# Mutational review of an antibody Fv against a DUF2000 protein

Target, a DUF2000 domain-containing protein from Bacillota (possibly a single domain of it): MKCIMIVDENLPTGIIANTTAALGISLASAVNGLIGKKLLDKDGRTHQGITNIPIPILTLSKEEIKVRYDELLEKQDEDIHVIGFSEIAQKSLNYDDYGVKLLGVSKSEINYLGLCLYGPKKKINKLTGNLKMLR

Starting Fv: VH: QVQLVQSGAEVKKPGASVKVSCKASGYTFTKGVMNWVRQAPGQGLEWIGWILPKKGITKYNEKFKGRVTMTRDTSISTAYMELSRLRSDDTAVYYCATGNEESLLGLDYWGQGTLVTVSS VL: DIQMTQSPSSLSASVGDRVTITCKASQNAYNSLAWFQQKPGKAPKALIYSISTLASGVPSRFSGSGSGTDFTLTISSLQPEDFATYYCQQWRNLVATFGQGTKLEIK

Backbone model:
């Protein structure tokens, strides 16, 4: 199993950071077992569990992210979890505002700041193997 | 500027229906949400429901479900609220209200209100 | 549906007073909470949305705060035009409810 995130590298750094944080929270709810156990250091202090898998962050243009997201949703491959963070979500006041805005748009009207893919390593590599890392 | 202009006052008998209109201007009607709120004499505000004009999708307060129908005509930027099987306790001022671009479910702009009186 | 309970139901105050009105939700309202002012014979006017964001044209003496289930509207120095009825409103899960209102009267 492999996780990757794809963002628009031309976004402001704060927006990229927020996008990946939001996607990570959603992934941890959608897929069990991604959070490791609490750990002790040498002084006996407890460190909260964090992700137990690597999460590389790759880049695509805004336009390419939309094409990839829309295609992945159309294929509905049950082995791949696909999570998108839209411009609508980023610009919404809260989750209820986001919900009503989303009811008012079709897939052609939605653009994405980033997406998260989680699934079998071979499938994820096939989808993302030619993409650049975020620098 | 955003303006909501409602239809005039109405007097109805119990058991009748009333349809209040709300004409919107100063913003893109199909990008907003139109709410309906009422206020009985000397009472507080009571939310009735909203309609999303672009798609005609509605959400109603359960208290009114079965008696309220919200519609719109996007060609004239007008929302409608129809309340059926009227009772005397439906006597109220009925308001339409809409939010702004940052908060669609907000109630930033209000119509002038429509007094509906239900009496025998 | 989330029930909204305002307190007090009425309140007398003098010009210049600091006034606090509270609103308690039966469930977490997150930041889907607003405050309105209404004068007799007039439509309500938006004061605050998202707990603490002032609506356009609202004087800075108005402020909102709170989280979870407990929310507060504060008027830092009451002015003659502030005597009105105040309502909180939530819209969690696309369903709105209003508090019962707080009538603010001149002392």
């Amino acid at each position: 199993m492999k996780c990757i995130m794809i963002v628009d590298e031309n976004l402001p750094t704060g927006i990229i950071a927020n996008t990946t944080a939001a996607l990570g929270i959603s992934l941890a709810s959608a897929v069990n077992g991604l959070i490791g156990k609490k750990l002790l250091d040498k002084d006996g202090r407890t460190h909260q569990g964090i992700t137990n898998i690597p999460i590389p962050i790759l880049t695509l243009s805004k336009e390419e992210i939309k094409v990839r997201y829309d295609e992945l949703l159309e294929k509905q491959d049950e082995d791949i979890h696909v999570i998108g963070f839209s411009e609508i979500a980023q610009k919404s006041l809260n989750y209820d505002d986001y919900g009503v805005k989303l009811l008012g748009v079709s897939k052609s009207e939605i653009n994405y700041l980033g997406l998260c893919l989680y699934g079998p390593k071979k499938k994820i590599n096939k989808l993302t193997g030619n993409l650049k890392m975020l620098r | 500027q955003v303006q909501l202009v409602q239809s005039g006052a109405e007097v109805k008998k119990p058991g009748a229906s009333v349809k209040v209109s709300c004409k919107a201007s100063g913003y893109t009607f199909t990008k907003g949400v139109m709410n309906w709120v009422r206020q009985a004499p000397g009472q507080g505000l009571e939310w009735i429901g909203w309609i999303l004009p672009k798609k005609g999708i509605t959400k109603y307060n359960e208290k009114f479900k079965g008696r309220v129908t919200m519609t719109r005509d996007t060609s004239i930027s007008t929302a409608y609220m129809e309340l059926s099987r009227l009772r005397s306790d439906d006597t109220a001022v009925y308001y339409c209200a809409t939010g702004n671009e940052e908060s669609l479910l907000g109630l930033d702009y209000w119509g002038q209100g429509t007094l509906v009186t239900v009496s025998s | 549906d989330i029930q909204m309970t305002q307190s007090p139901s009425s309140l007398s105050a003098s010009v210049g007073d600091r006034v606090t009105i509270t609103c308690k939700a039966s469930q977490n309202a997150y930041n889907s909470l607003a405050w309105f002012q209404q004068k007799p014979g007039k439509a309500p006017k938006a004061l605050i949305y998202s707990i603490s964001t002032l609506a356009s044209g609202v004087p800075s003496r108005f402020s909102g705060s709170g989280s979870g289930t407990d929310f507060t509207l504060t008027i830092s120095s009451l002015q003659p035009e502030d005597f009105a009825t105040y309502y909180c409103q939530q819209w969690r899960n696309l369903v709105a409810t209003f508090g019962q209102g707080t009538k603010l009267e001149i002392k």

The site lay between target Leu93 and Glu109, a mostly helical stretch that mixes acidic residues (Asp96, Asp97, Glu109) and Lys101 with nonpolar ones (Leu93, Val100, Leu103). All structures and binding changes here were computed, and none was measured at the bench.

Residues are numbered sequentially along each chain, and antibody positions are labelled VH or VL. Each mutant was built on and compared with the reference, the best design up to that point. The first reference was the starting Fv, which the model could not place on the target with confidence.

## 1. VH Glu102 and Leu105

With aspartate in place of VH Glu102 and lysine in place of VH Leu105, the mutant scored below the reference. These CDR-H3 mutations shortened an acidic side chain and turned a hydrophobic one into a cation. Neither design had a reliable pose, so there were no contacts to explain the decline.

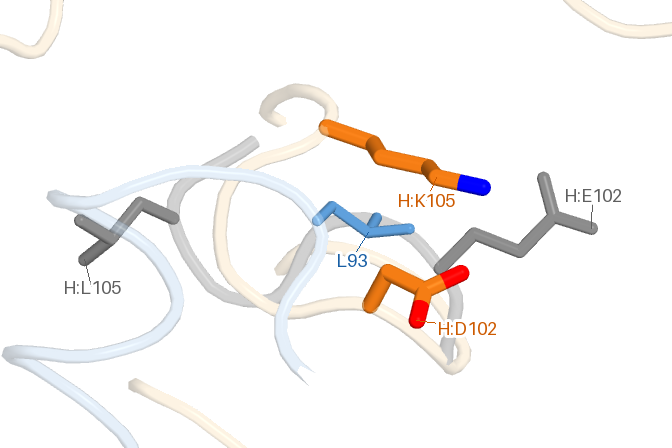
VH Glu102 to aspartate and Leu105 to lysine near target Leu93, with the old binder laid onto the new pose, old side chains in gray, new ones in orange and target residues in blue. Throughout, dashed lines are the polar contacts of just the one model drawn; some don't hold up in repeat predictions, and the text doesn't count them.

## 2. VL Arg92 and Leu94

Glutamate in place of VL Arg92, together with phenylalanine in place of VL Leu94, made the Fv less likely to bind, by the model. The pair reversed a charge in CDR-L3 and added an aromatic ring nearby. The placement on the target remained uncertain, which left the cause open.

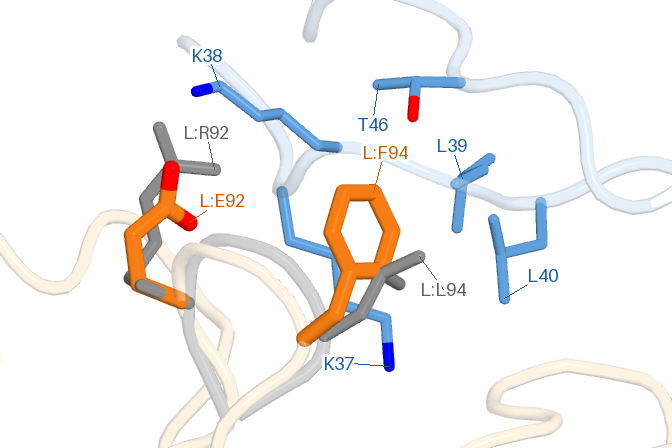
VL Arg92 to glutamate and Leu94 to phenylalanine near target Lys37, Lys38, Leu39, Leu40 and Thr46, with the old binder laid onto the new pose.

## 3. VL Tyr30

When serine was put in place of VL Tyr30, the modelled interaction became far stronger. The Fv now had a defined pose, in which the small hydroxyl side chain in CDR-L1 just grazed target Asp96. So faint a contact did not account for the size of the gain, and the tyrosine had no dependable pose to compare it with. This mutant became the reference.

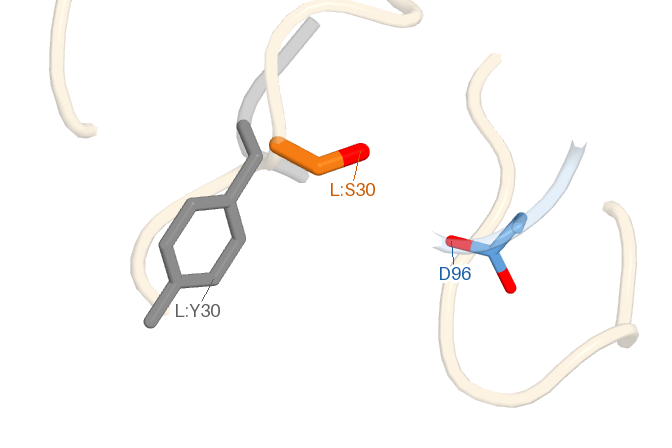
VL Tyr30 to serine beside target Asp96.

## 4. VL Asn93 and Leu94

A mutant with phenylalanine in place of both VL Asn93 and VL Leu94 scored far below the reference. Before the change, both CDR-L3 residues had hydrogen-bonded to target Asp96 through their backbones, and VL Leu94 had also packed against it. VL Phe93 kept its bond. VL Phe94 lost its own, although it lay against target Asp96, Gly99 and Val100.

Elsewhere, VL Asn31 gained hydrogen bonds to the backbone of target Leu93 and to target Asn94, and VL Ser32 also bonded to that asparagine, while VH Leu105 lost its packing on target Asp96. The adjacent rings may have disturbed the fit around this aspartate by more than the new contacts could repay.

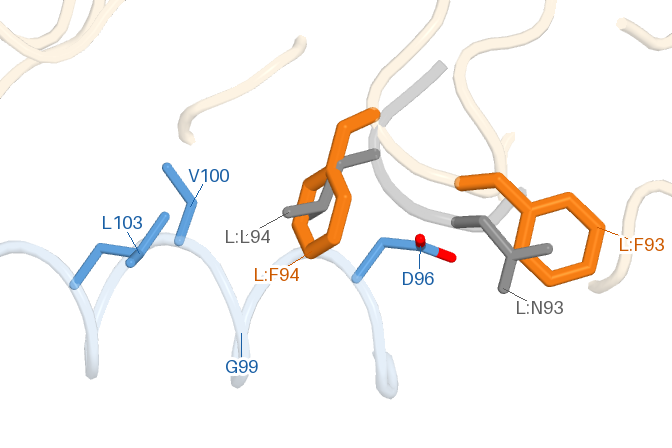
VL Asn93 and Leu94 to phenylalanine near target Asp96, Gly99, Val100 and Leu103.

## 5. VH Leu105

Phenylalanine in place of VH Leu105 weakened the modelled interaction sharply. The CDR-H3 leucine had rested against target Asp96 and Val100, whereas the mutant could not be docked with confidence. Both side chains are hydrophobic, so shape was the likelier problem: a flat, rigid ring may not fit a space that suits a smaller, branched chain.

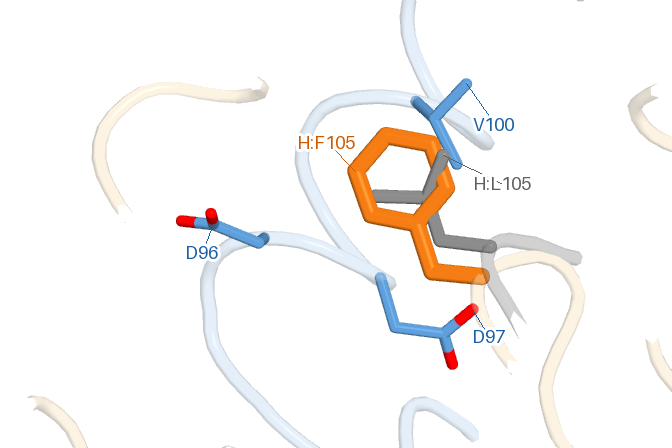
VH Leu105 to phenylalanine near target Asp96, Asp97 and Val100.

## 6. VH Lys55 and VL Asn93

The Fv carrying aspartate in place of VH Lys55 and serine in place of VL Asn93 was less likely to bind, by the model. In CDR-H2, the lysine had packed against target Gly104, and the shorter aspartate only brushed target Leu103. VL Ser93 preserved the backbone hydrogen bond to target Asp96, and VL Leu94 gained packing on target Val100.

A carboxylate might be poorly suited to the backbone carbonyls near the end of a helix, but the two mutations were not separated.

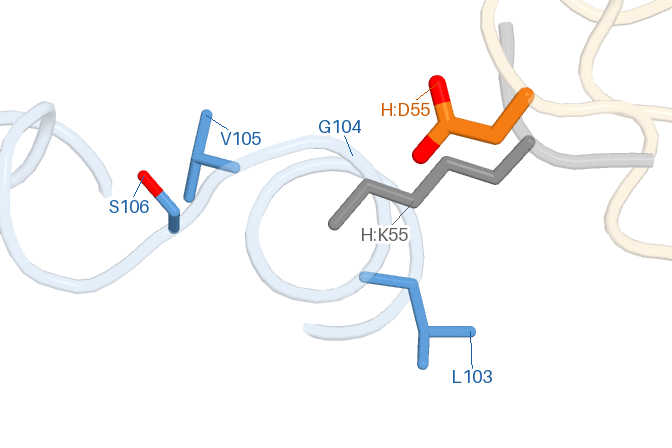
VH Lys55 to aspartate near target Leu103, Gly104, Val105 and Ser106.

## 7. VH Lys55 and VL Ala55

Asparagine in place of VH Lys55, paired with glutamine in place of VL Ala55, scored above the reference. VH Asn55 traded the lysine's packing on target Gly104 for a hydrogen bond to the backbone of target Leu103. Asparagine is about the size of aspartate, but its neutral amide can donate a hydrogen bond, which may be why it engaged the backbone here.

VL position 55, in CDR-L2, had no steady contact with the target before or after. The new bond was thus the more visible explanation, though an indirect contribution from the glutamine could not be excluded. Both mutations were carried forward.

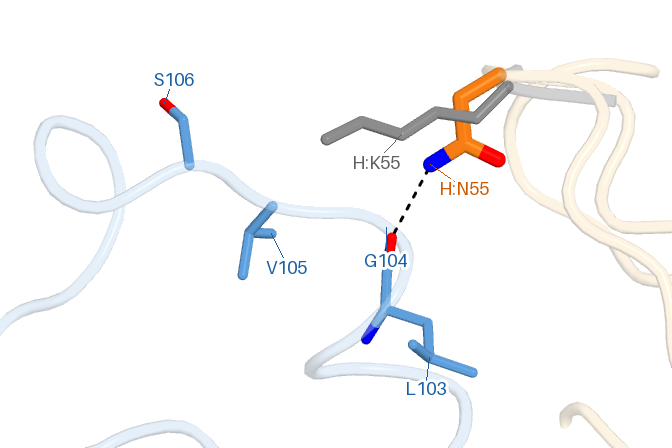
VH Lys55 to asparagine near target Leu103, Gly104, Val105 and Ser106.

## 8. VH Met34

Leucine in place of VH Met34 left the modelled interaction essentially unchanged. Neither residue at this CDR-H1 position touched the target consistently, so a neutral result fitted an exchange of similarly sized hydrophobic side chains. The reference kept its methionine.

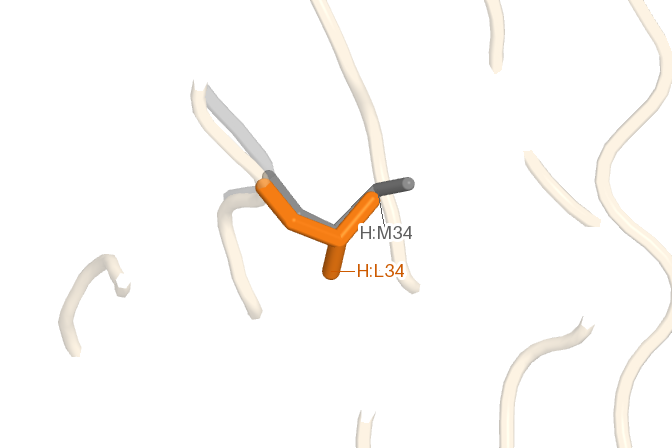
VH Met34 to leucine, with no target residue close enough to be drawn.

## 9. VH Glu102 and Leu105

With asparagine in place of VH Glu102 and glutamate in place of VH Leu105, the Fv became much less likely to bind, by the model. In the reference, VH Glu102 had made only glancing contact with target Leu93 and Asp97, while VH Leu105 packed on target Asp96 and Val100. The mutant had no trustworthy pose.

A glutamate in the leucine's position would replace nonpolar packing with a negative charge next to target Asp96. That was a plausible cause, although the asparagine may also have contributed.

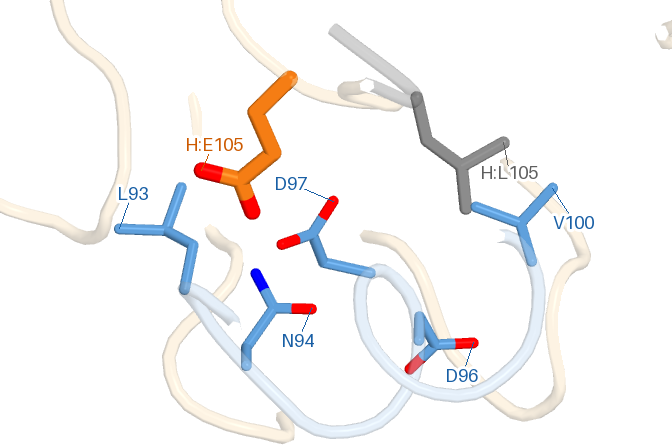
VH Leu105 to glutamate near target Leu93, Asn94, Asp96, Asp97 and Val100, with the mutant laid onto the earlier design's pose.

## 10. VH Leu104 and VL Asn93

The modelled interaction got weaker with glutamate in place of VH Leu104 and valine in place of VL Asn93. The CDR-H3 leucine had packed against target Val100 and Lys101. The glutamate kept the lysine contact but lost the valine, and formed no salt bridge despite the neighbouring positive charge.

The backbone hydrogen bonds from VH position 104 to target Asp97 and from VL position 93 to target Asp96 both survived. Lost hydrophobic cover on target Val100 therefore offered the simplest reading, though VL Val93 could have had a cost of its own.

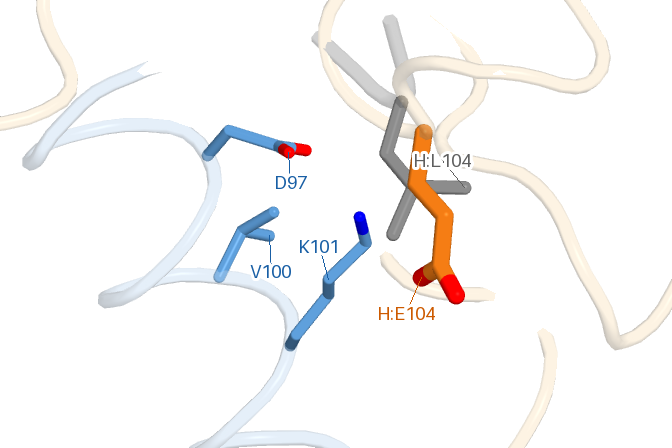
VH Leu104 to glutamate near target Asp97, Val100 and Lys101.

## 11. VH Trp50 and Leu105

Combining arginine in place of VH Trp50 with phenylalanine in place of VH Leu105 gave a mutant that scored far below the reference. The CDR-H2 tryptophan and the leucine had both packed on target Val100, and without them the model found no convincing placement. Arginine would seem a poor partner for a valine, but the phenylalanine had already been damaging alone, so this mutant said little about the arginine itself.

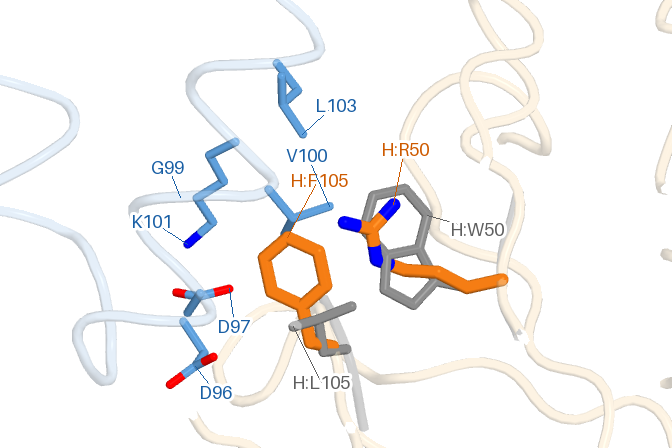
VH Trp50 to arginine and Leu105 to phenylalanine near target Asp96, Asp97, Gly99, Val100, Lys101 and Leu103, with the mutant laid onto the earlier design's pose.

## 12. VH Leu105

Phenylalanine in place of VH Leu105, this time alone on the updated reference, made the Fv far less likely to bind, by the model. The leucine's packing on target Asp96 and Val100 again gave way to an uncertain pose. The same result in two backgrounds supported the inference that this position needed leucine's shape as well as its hydrophobicity.

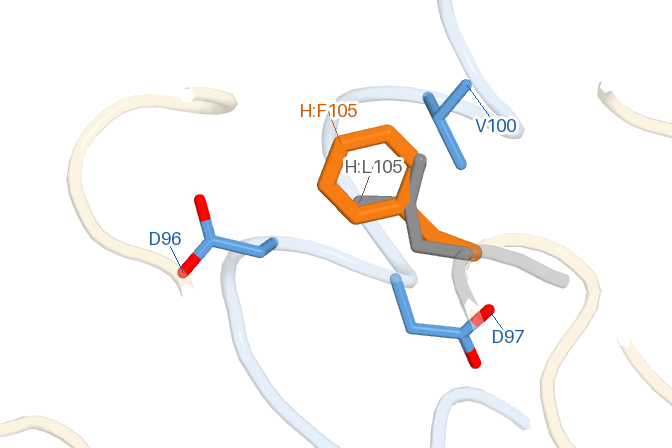
VH Leu105 to phenylalanine beside target Asp96, Asp97 and Val100.

## 13. VH Gly106 and VL Asn31

With leucine in place of VH Gly106 and glycine in place of VL Asn31, the modelled interaction grew stronger. The CDR-H3 glycine had made no steady contact, whereas the leucine packed against target Leu93, and VH Ser103 gained packing on the same residue. In CDR-L1, VL Gly31 made no lasting contact, giving up the asparagine's backbone hydrogen bond to target Asn94.

Covering the nonpolar target Leu93 may have been worth more than that bond, although glycine's flexibility could also have helped. Both mutations entered the reference.

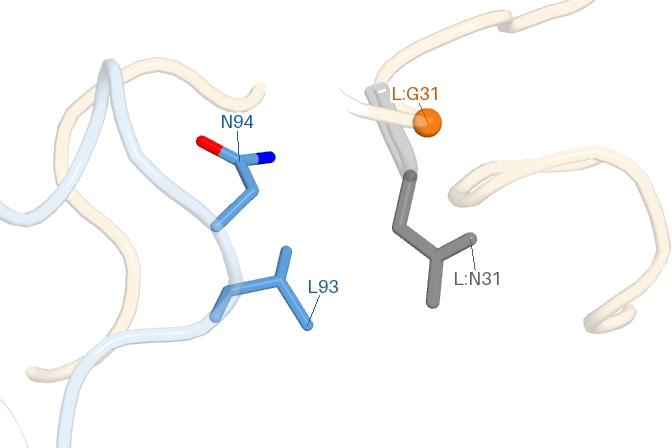
VL Asn31 to glycine near target Leu93 and Asn94.

## 14. VH Gly56 and VL Ser30

A mutant with alanine in place of VH Gly56 and tyrosine in place of VL Ser30 scored about level with the reference. VH position 56, in CDR-H2, had no steady target contact in either design. VL Ser30 had by now formed a hydrogen bond to target Asp96, which the restored tyrosine did not replace with any stable contact.

The serine's large early benefit thus appeared to depend on the background, unless the alanine masked a loss. The reference was retained.

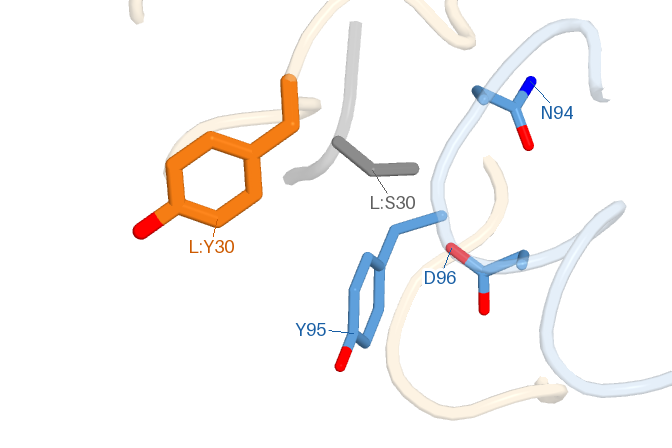
VL Ser30 to tyrosine near target Asn94, Tyr95 and Asp96.

## 15. VH Ser103

Leucine in place of VH Ser103 scored below the reference. It packed on target Leu93 as the serine had, but VH Leu106 lost its own contact with that residue. VL Ser30 gained packing on target Tyr95. The two CDR-H3 leucines may have competed for the same small surface, so that extra bulk displaced a contact instead of adding one. The serine stayed.

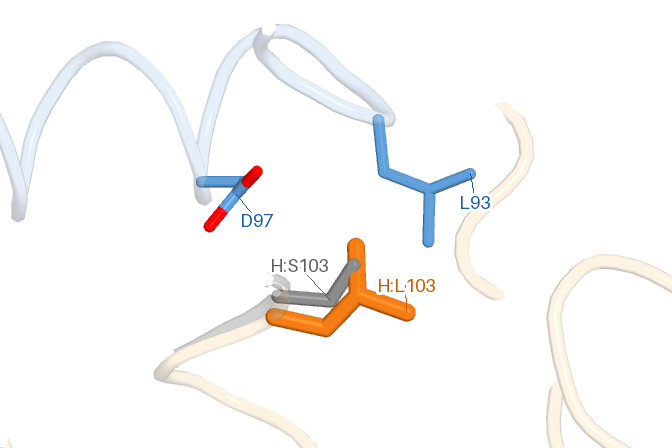
VH Ser103 to leucine near target Leu93 and Asp97.

## The final design and what the target favors

The best design was the mutant from section 13. It scored far above the starting Fv and had a confidently predicted interface. It differed from the start by VH Asn55 and Leu106 and by VL Ser30, Gly31 and Gln55.

Final Fv: VH: QVQLVQSGAEVKKPGASVKVSCKASGYTFTKGVMNWVRQAPGQGLEWIGWILPKNGITKYNEKFKGRVTMTRDTSISTAYMELSRLRSDDTAVYYCATGNEESLLLLDYWGQGTLVTVSS VL: DIQMTQSPSSLSASVGDRVTITCKASQNASGSLAWFQQKPGKAPKALIYSISTLQSGVPSRFSGSGSGTDFTLTISSLQPEDFATYYCQQWRNLVATFGQGTKLEIK

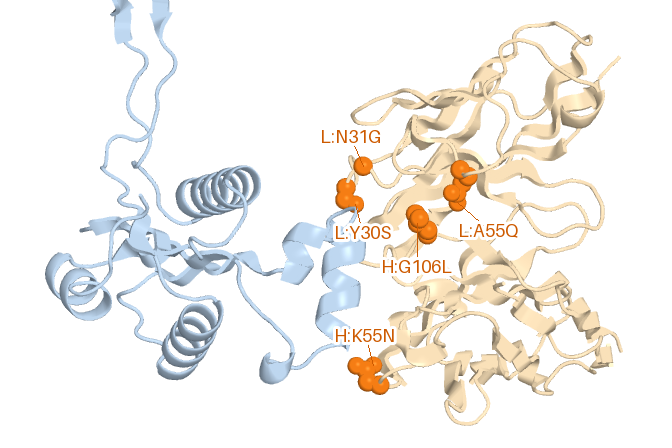
The whole final complex, with the target in pale blue, the binder in pale orange and the side chains that differ from the start as orange spheres.

The predictions favored a nonpolar cover for target Val100, supplied by VH Val33, Trp50, Leu104 and Leu105 and by VL Leu94. VH Trp50, Leu52 and Ile57 extended that cover over target Leu103. Target Leu93 was met by VH Leu106, the small VH Ser103 and the framework residue VL Tyr49. VH Val33, Leu52 and Ile57 and VL Tyr49 were never varied, so their roles rested on the modelled structure alone.

The polar anchors relied heavily on backbone. Target Asp96 took hydrogen bonds from the main chain of VL Asn93 and Leu94 and from VL Ser30, with VL Trp91 packed alongside. The main chain of VH Leu104 bonded to target Asp97, and that of VH Glu102 to target Lys101. At the far end of the site, VH Asn55 bonded to the backbone of target Leu103, while VH Lys54 bonded to the backbone of target Gly104 and formed a salt bridge with target Glu109.

The clearest predicted preference was for leucine at VH position 105, where every mutant with an aromatic or charged replacement scored lower. The model also disfavored a large side chain at VH position 103. On the less certain evidence of paired mutations, it favored keeping VL Asn93, avoiding aromatic bulk at VL positions 93 and 94, and keeping acidic side chains away from VH positions 55 and 104, which were better served by a neutral amide and a leucine, respectively.